# Mutating a nanobody against EthD

The target is the ethyl tert-butyl ether degradation protein EthD from Mesorhizobium sp. L-2-11.

Target sequence: MIGCLRAVIPRMRDIDGWAFRPSFGRRRPTLRLVHSPFGQGMNQPMFTRTALFEGKILEGQEDAFFSAVEERLLPIWQRLPRVQDVRLYKPVRRDADAPEIFLVLEIDYPSIEAIEEAMASPERELAKSAHEAIMPMYEGRHYHLVSLRLANFLAASG

The binder is a 122-residue nanobody (VHH), numbered sequentially rather than by an antibody scheme.

Starting sequence: QVQLVESGGGLVQAGASLRLSCAASGSFSSGDVSFMGWYRQAPGKQRELVAAISIGSGEINYADSVKGRFTISRDRAKNMVYLQMNSLKPEDTAVYYCNFKTFYEDRNESSWGQGTQVTVSS

The target's site centres on a helical stretch carrying K128, E132, M135 and P136, a loop with Y138 and E139, and a strand from G140 to H144. Target R49, R72 and R124 add positive charge. All structures and outcomes here are computed from models of the interface, not measured. Every mutation is in the binder, and each design is compared with the baseline, the best design so far.

## Across the three CDRs

Problem: How would S29->D in CDR1 change the interaction with the target?

Solution: It likely wouldn't change it. Neither serine nor aspartate makes a steady target contact here, so the added charge has no partner. The starting design remains the baseline.

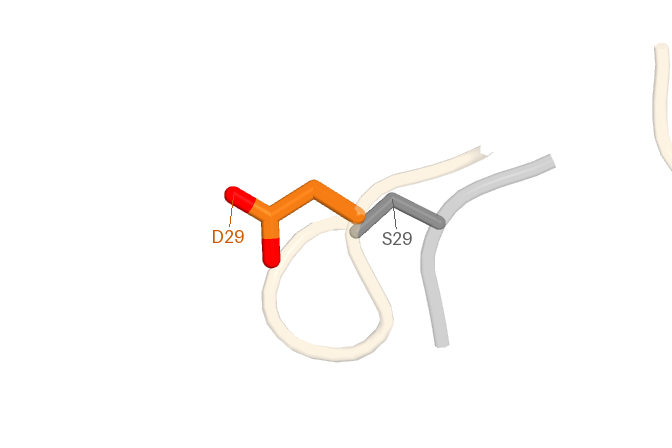
S29->D has no target residue near enough to draw; close-ups show old side chains in gray, new ones in orange and target residues in blue. Dashes in these pictures mark polar contacts in a single prediction; the text counts only contacts that most of the models share.

Problem: Good or bad for binding: K101->Y in CDR3?

Solution: Bad, by prediction. Lysine lies against target M135, whereas the tyrosine design cannot be placed reliably on the target. A rigid ring may be a poor substitute for a flexible, charged chain here. K101 stays.

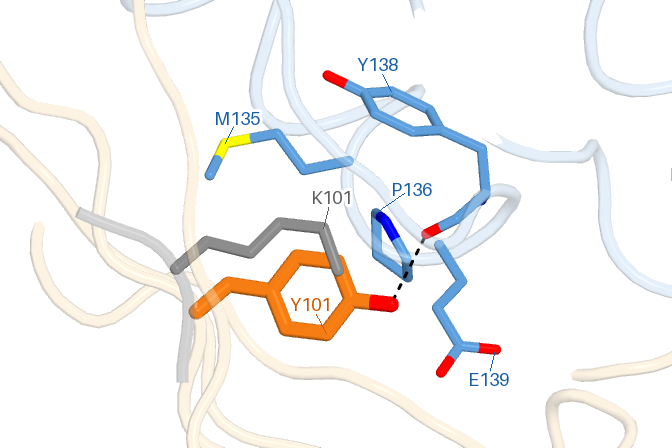
K101->Y beside target M135, P136, Y138 and E139.

Problem: Does the design with S54->G in CDR2 bind more tightly or more loosely than the baseline?

Solution: Much more tightly, in the model. Serine rests against target E132, which glycine only grazes. However, binder I55 and S57 gain hydrogen bonds to E132, and binder A52 meets target P136. Removing the side chain probably lets the loop settle around the glutamate, outweighing some lost CDR3 contacts. This design becomes the baseline.

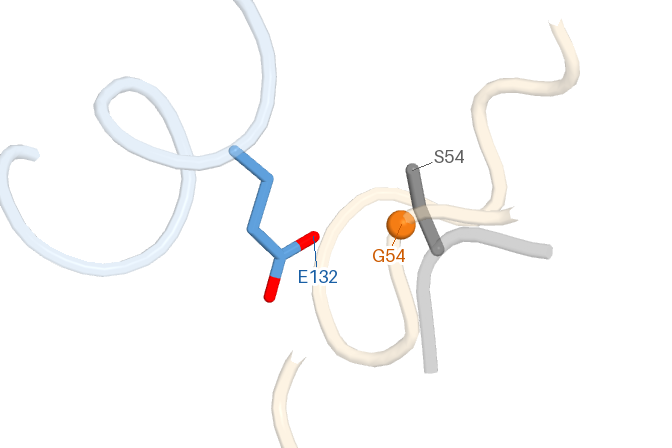
S54->G beside target E132.

Problem: How would S57->H in CDR2, with F103->T and D106->Y in CDR3, change the interaction?

Solution: It is predicted to weaken it greatly, leaving no dependable pose. In the baseline, S57 hydrogen-bonds to target E132, F103 lies against target M135 and H142, and D106 forms salt bridges with target R49 and R124. Tyrosine cannot replace that charge, but no single mutation can be blamed. None is kept.

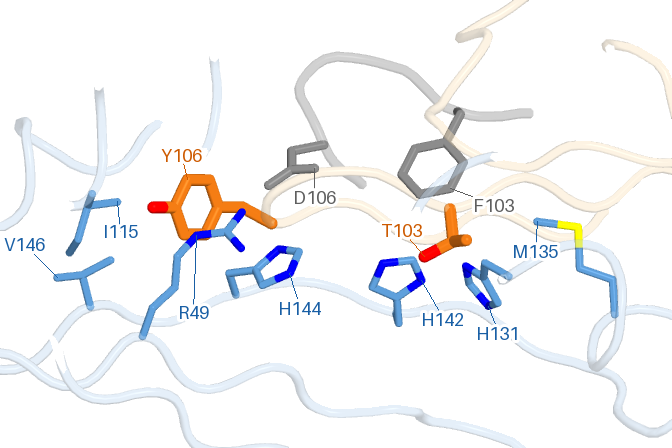
D106->Y and F103->T, overlaid on the baseline pose, near target R49, M135, H142 and H144.

## The helix and its adjoining loop

Problem: Good or bad for binding: F35->I in CDR1?

Solution: Good, as computed. Isoleucine keeps phenylalanine's contacts with target M135 and P136 and also reaches E132. The pose shifts: binder D32 forms a salt bridge with target K128, and binder V33 meets target K128 and H131, although K101 loses hydrogen bonds to the target backbone. The smaller hydrophobic side chain may let CDR1 approach the helix. I35 joins G54 in the baseline.

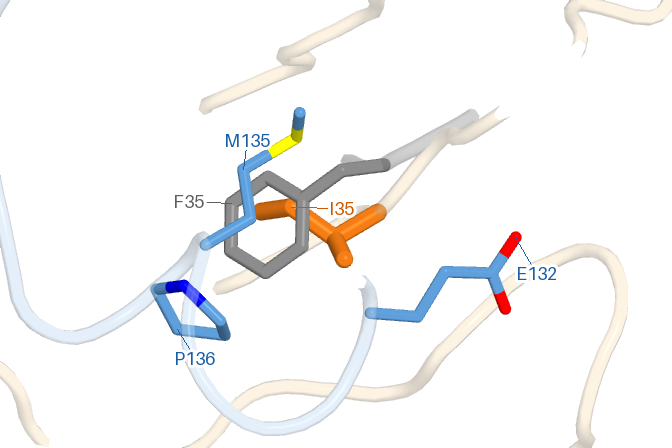
F35->I beside target E132, M135 and P136.

Problem: Does S110->D in CDR3 tighten or loosen binding?

Solution: Neither; it is expected to bind about as well. Serine only brushes target E139, and aspartate has no steady partner. Binder K101 and W112 lose their contacts with E139, at little apparent cost. The baseline stands.

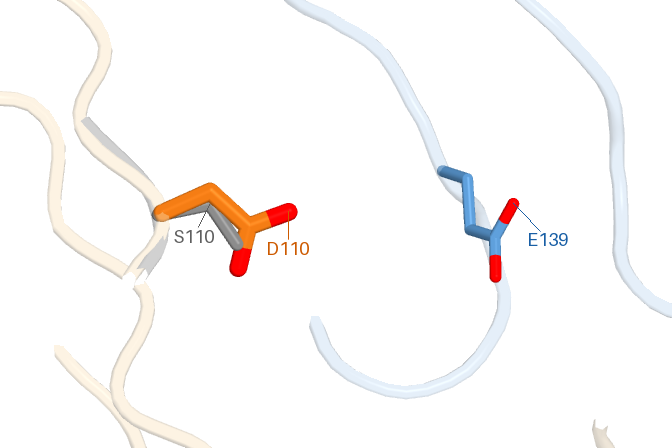
S110->D beside target E139.

Problem: How would S29->D change the interaction now that G54 and I35 are present?

Solution: It likely wouldn't change it. Even in the shifted pose, neither side chain engages the target steadily, so the baseline keeps serine.

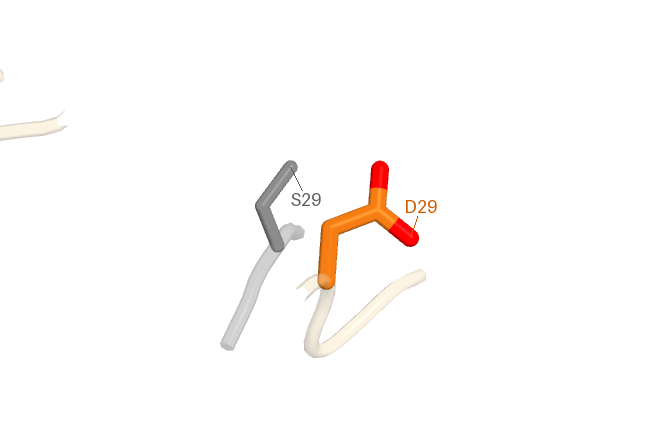
S29->D, with no target residue within drawing range.

Problem: Good or bad for binding: K101->L?

Solution: Very bad, by prediction. Leucine still touches target M135 but cannot make lysine's salt bridge to target E139. Binder V33 and S34 also lose contacts with the helix, and binder R47 pairing with E139 does not compensate. Together with the tyrosine result, this suggests that position 101 needs lysine's charged tip as well as its hydrocarbon chain. K101 stays.

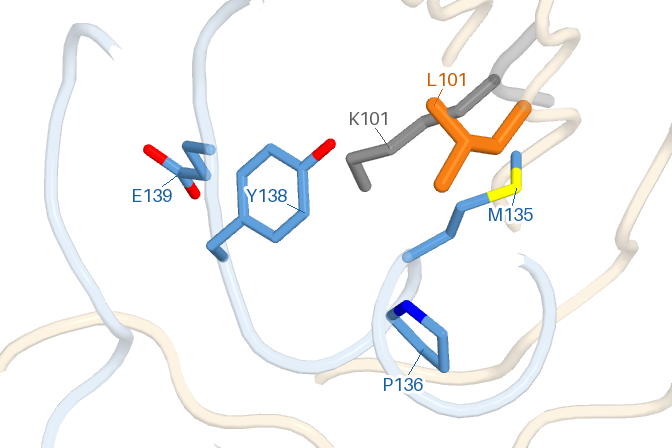
K101->L beside target M135, P136, Y138 and E139.

Problem: Does combining S29->D, I35->F and S110->D tighten or loosen binding?

Solution: Neither; predicted binding is about the same. D29 has no steady contact, F35 keeps target M135 and P136 but loses E132, and D110 hydrogen-bonds to the backbone of target G140. As the pose shifts, binder D32 and V33 leave target K128, while binder R47 pairs with target E139. Gains and losses seem to cancel, and the baseline is unchanged.

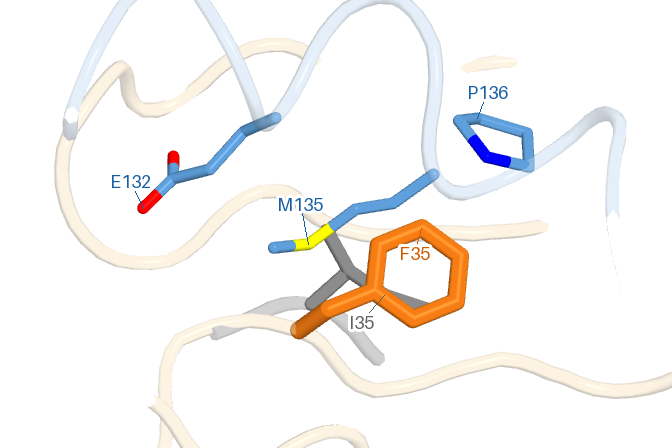
I35->F beside target E132, M135 and P136.

Problem: How would V33->I in CDR1, I55->V in CDR2 and K101->L in CDR3 change the interaction?

Solution: They are predicted to weaken it sharply, and the binder's placement becomes uncertain. In the baseline, V33 nestles against target K128, H131, E132 and M135, while the I55 backbone hydrogen-bonds to E132. K101->L, which removes the salt bridge to target E139, is very damaging alone, so this design says little about the other two mutations. All are dropped.

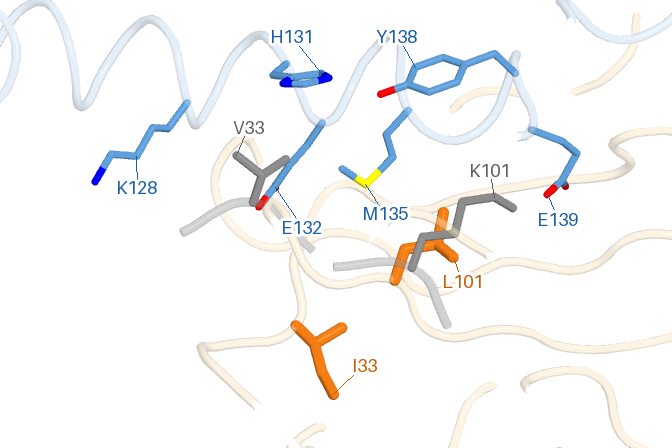
V33->I and K101->L, overlaid on the baseline pose, near target K128, H131, E132, M135 and E139.

Problem: Good or bad for binding: S29->D and I35->F together with F103->W in CDR3?

Solution: Good, in the model. D29 still has no steady partner, and F35 covers target M135 and P136 without isoleucine's E132 contact. Phenylalanine at 103 touches target H142, but the larger tryptophan spans both K128 and H142. The pose shifts, with binder D32 and V33 leaving K128 and binder K101 regaining hydrogen bonds to the backbone of target M135 and Y138.

The same two CDR1 mutations bring no gain alongside S110->D, so tryptophan is the likeliest contributor, though it is not tested alone. The baseline now carries D29, G54 and W103, with F35 restored.

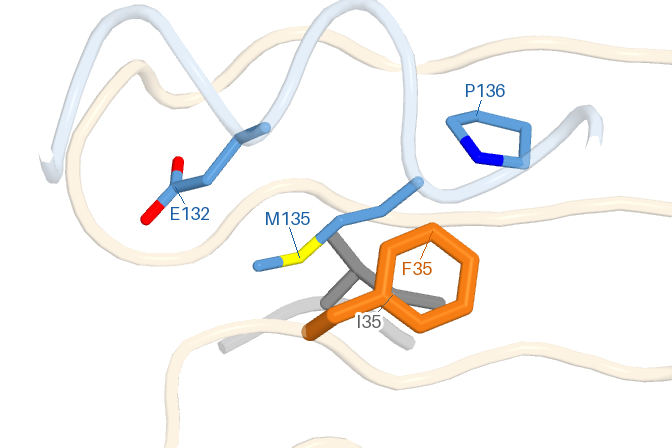
I35->F beside target E132, M135 and P136.

Problem: Does F35->N tighten or loosen binding?

Solution: It is expected to loosen it greatly. Asparagine still touches target M135 and P136 and adds a hydrogen bond to the E132 backbone, but binder K101 loses its hydrogen bonds to the target backbone. Both phenylalanine and isoleucine serve here, so this nonpolar patch probably prefers hydrophobic cover to a polar amide. F35 stays.

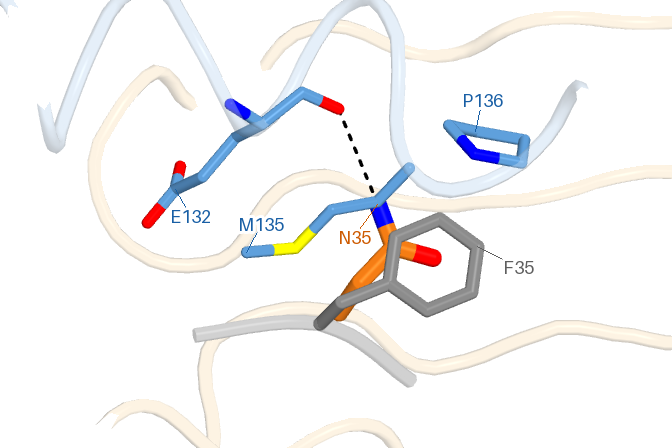
F35->N beside target E132, M135 and P136.

## CDR2 and the target's strand

Problem: How would G56->D and E59->T in CDR2, with E109->I in CDR3, change the interaction?

Solution: They are predicted to weaken it severely, with no trustworthy pose emerging. In the baseline, the G56 backbone hydrogen-bonds to target E132, binder E59 pairs with target R72, and E109 pairs with target R141. The mutations remove the acids from those salt bridges and put a new one beside E132. Any of these could matter, and none is kept.

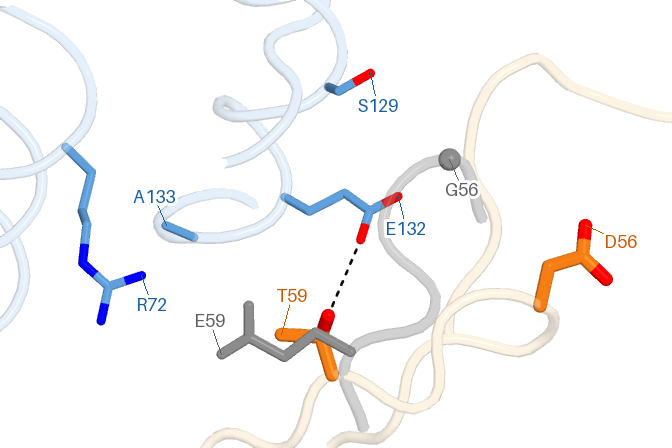
E59->T and G56->D near target R72, S129, E132 and A133.

Problem: Good or bad for binding: S57->N?

Solution: Neither good nor bad, as computed. Serine hydrogen-bonds to target E132 through both backbone and side chain. Asparagine keeps the backbone bond, leans its side chain on E132 and adds a backbone bond to target S129. The trade appears even, and S57 stays.

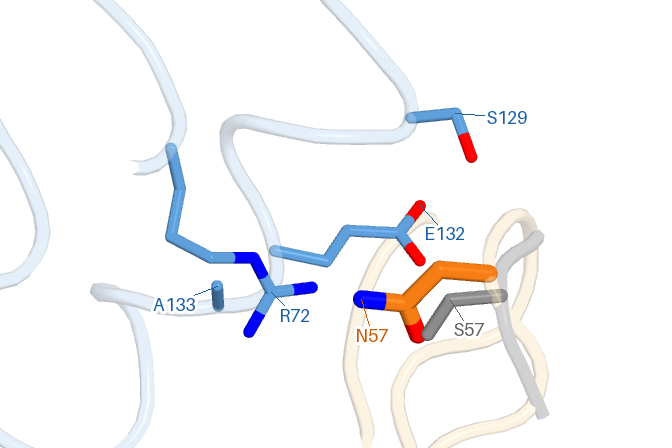
S57->N near target R72, S129, E132 and A133.

Problem: Do S34->P in CDR1, G54->K in CDR2 and R107->L in CDR3 together tighten or loosen binding?

Solution: Predicted binding is far looser, and the model finds no convincing pose. In the baseline, S34 touches target M135, G54 skims target E132, and R107 rests on target Y143 near the like-charged R141. Leucine would remove that repulsion, but proline restricts the backbone and lysine may crowd CDR2. Their effects cannot be separated, and the baseline stands.

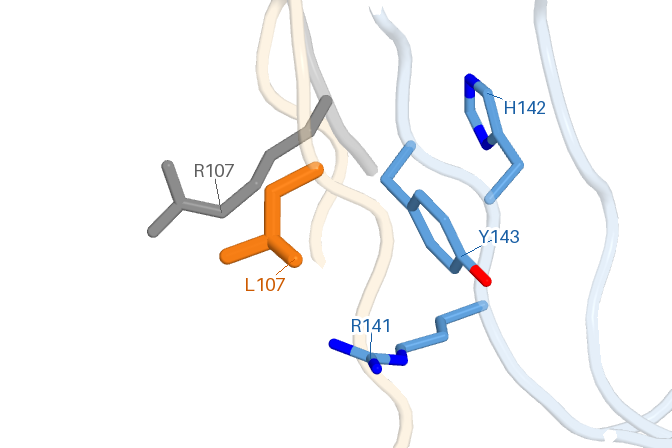
R107->L beside target R141, H142 and Y143.

Problem: How would F35->I, I55->P and S57->N change the interaction?

Solution: They are expected to weaken it greatly, with no reliable placement. In the baseline, F35 covers target M135 and P136, while I55 and S57 hydrogen-bond to target E132. Since I35 and N57 are each tolerated in other designs, proline is the main suspect: it lacks the backbone NH that can donate to a glutamate. All three are dropped.

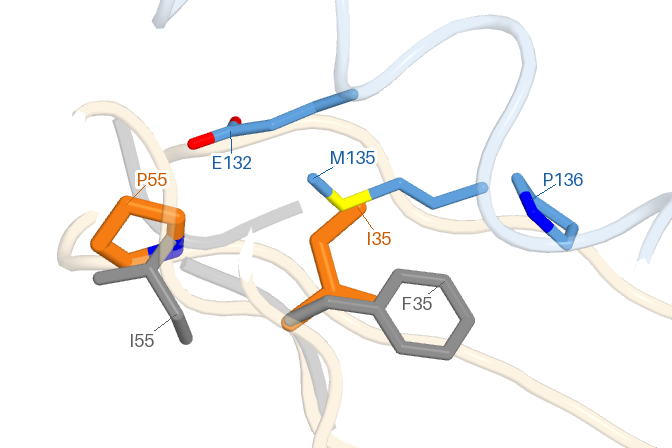
F35->I and I55->P, overlaid on the baseline pose, near target E132, M135 and P136.

Problem: Good or bad for binding: G54->R and N61->L in CDR2, with E105->L in CDR3?

Solution: Very bad, by prediction, and the pose is uncertain. The original residues only graze target E132, P136 and R124 respectively, so lost contacts explain little. Arginine, like lysine, may be too bulky at 54, though neither is tested alone. The baseline is unchanged.

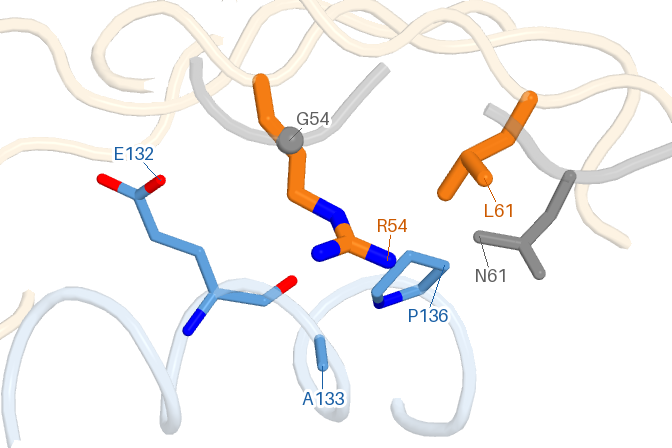
G54->R and N61->L near target E132, A133 and P136.

Problem: Does N108->D in CDR3 tighten or loosen binding?

Solution: It loosens it, in the model. Aspartate keeps asparagine's backbone pairing with target H142 and adds hydrogen bonds to Y138 and H142. Meanwhile, binder S34 and K101 lose contacts around target M135 and Y138. Enclosing a charge may cost more than the new bonds repay, but the contacts do not settle this. N108 stays.

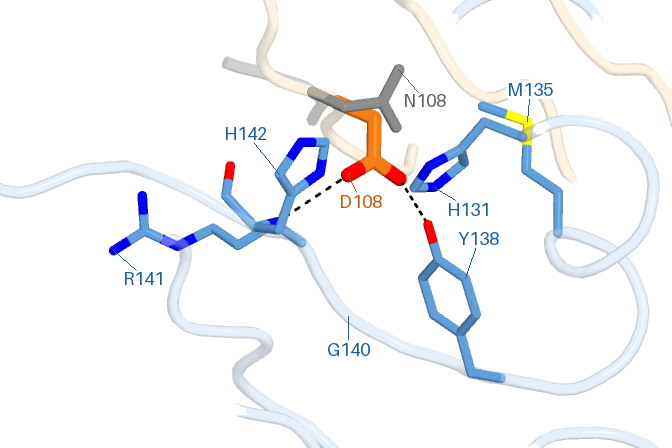
N108->D near target M135, Y138, R141 and H142.

## What this target wants from a binder

The best design combines S29->D, S54->G and F103->W. It has a confidently modelled interface and is predicted to bind far better than the starting nanobody, although D29 is probably a passenger.

Final sequence: QVQLVESGGGLVQAGASLRLSCAASGSFDSGDVSFMGWYRQAPGKQRELVAAIGIGSGEINYADSVKGRFTISRDRAKNMVYLQMNSLKPEDTAVYYCNFKTWYEDRNESSWGQGTQVTVSS

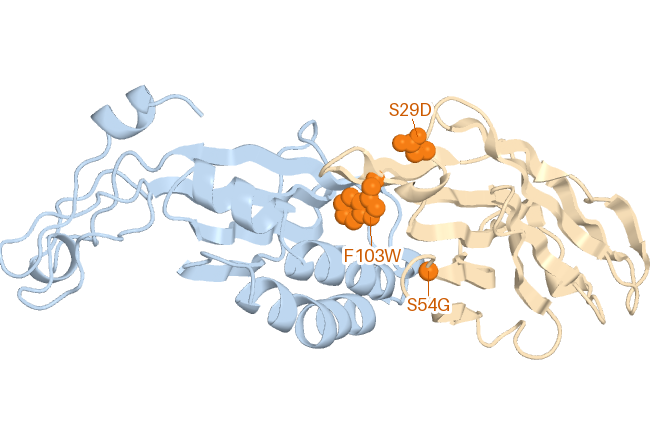
The whole final complex, with the target in pale blue, the binder in pale orange and side chains that differ from the start as orange spheres.

The predictions favor glycine at binder position 54, with the backbone of positions 55 to 57 free to hydrogen-bond to target E132. Serine or asparagine suits 57. Over target M135 and P136, they favor hydrophobic phenylalanine or isoleucine at 35, and lysine at 101 beside M135 and Y138. Along the strand, they favor neutral asparagine at 108 and probably tryptophan at 103, spanning target K128 and H142.

The best model also pairs binder acids with target arginines: E59 with R72, D106 with R49 and R124, and E109 with R141. These positions are mutated only in combinations, so their individual worth is uncertain.

The predictions disfavor asparagine at 35, leucine or tyrosine at 101 and aspartate at 108, even where hydrogen bonds are gained. More tentatively, they argue against bulk at 54 and proline at 55.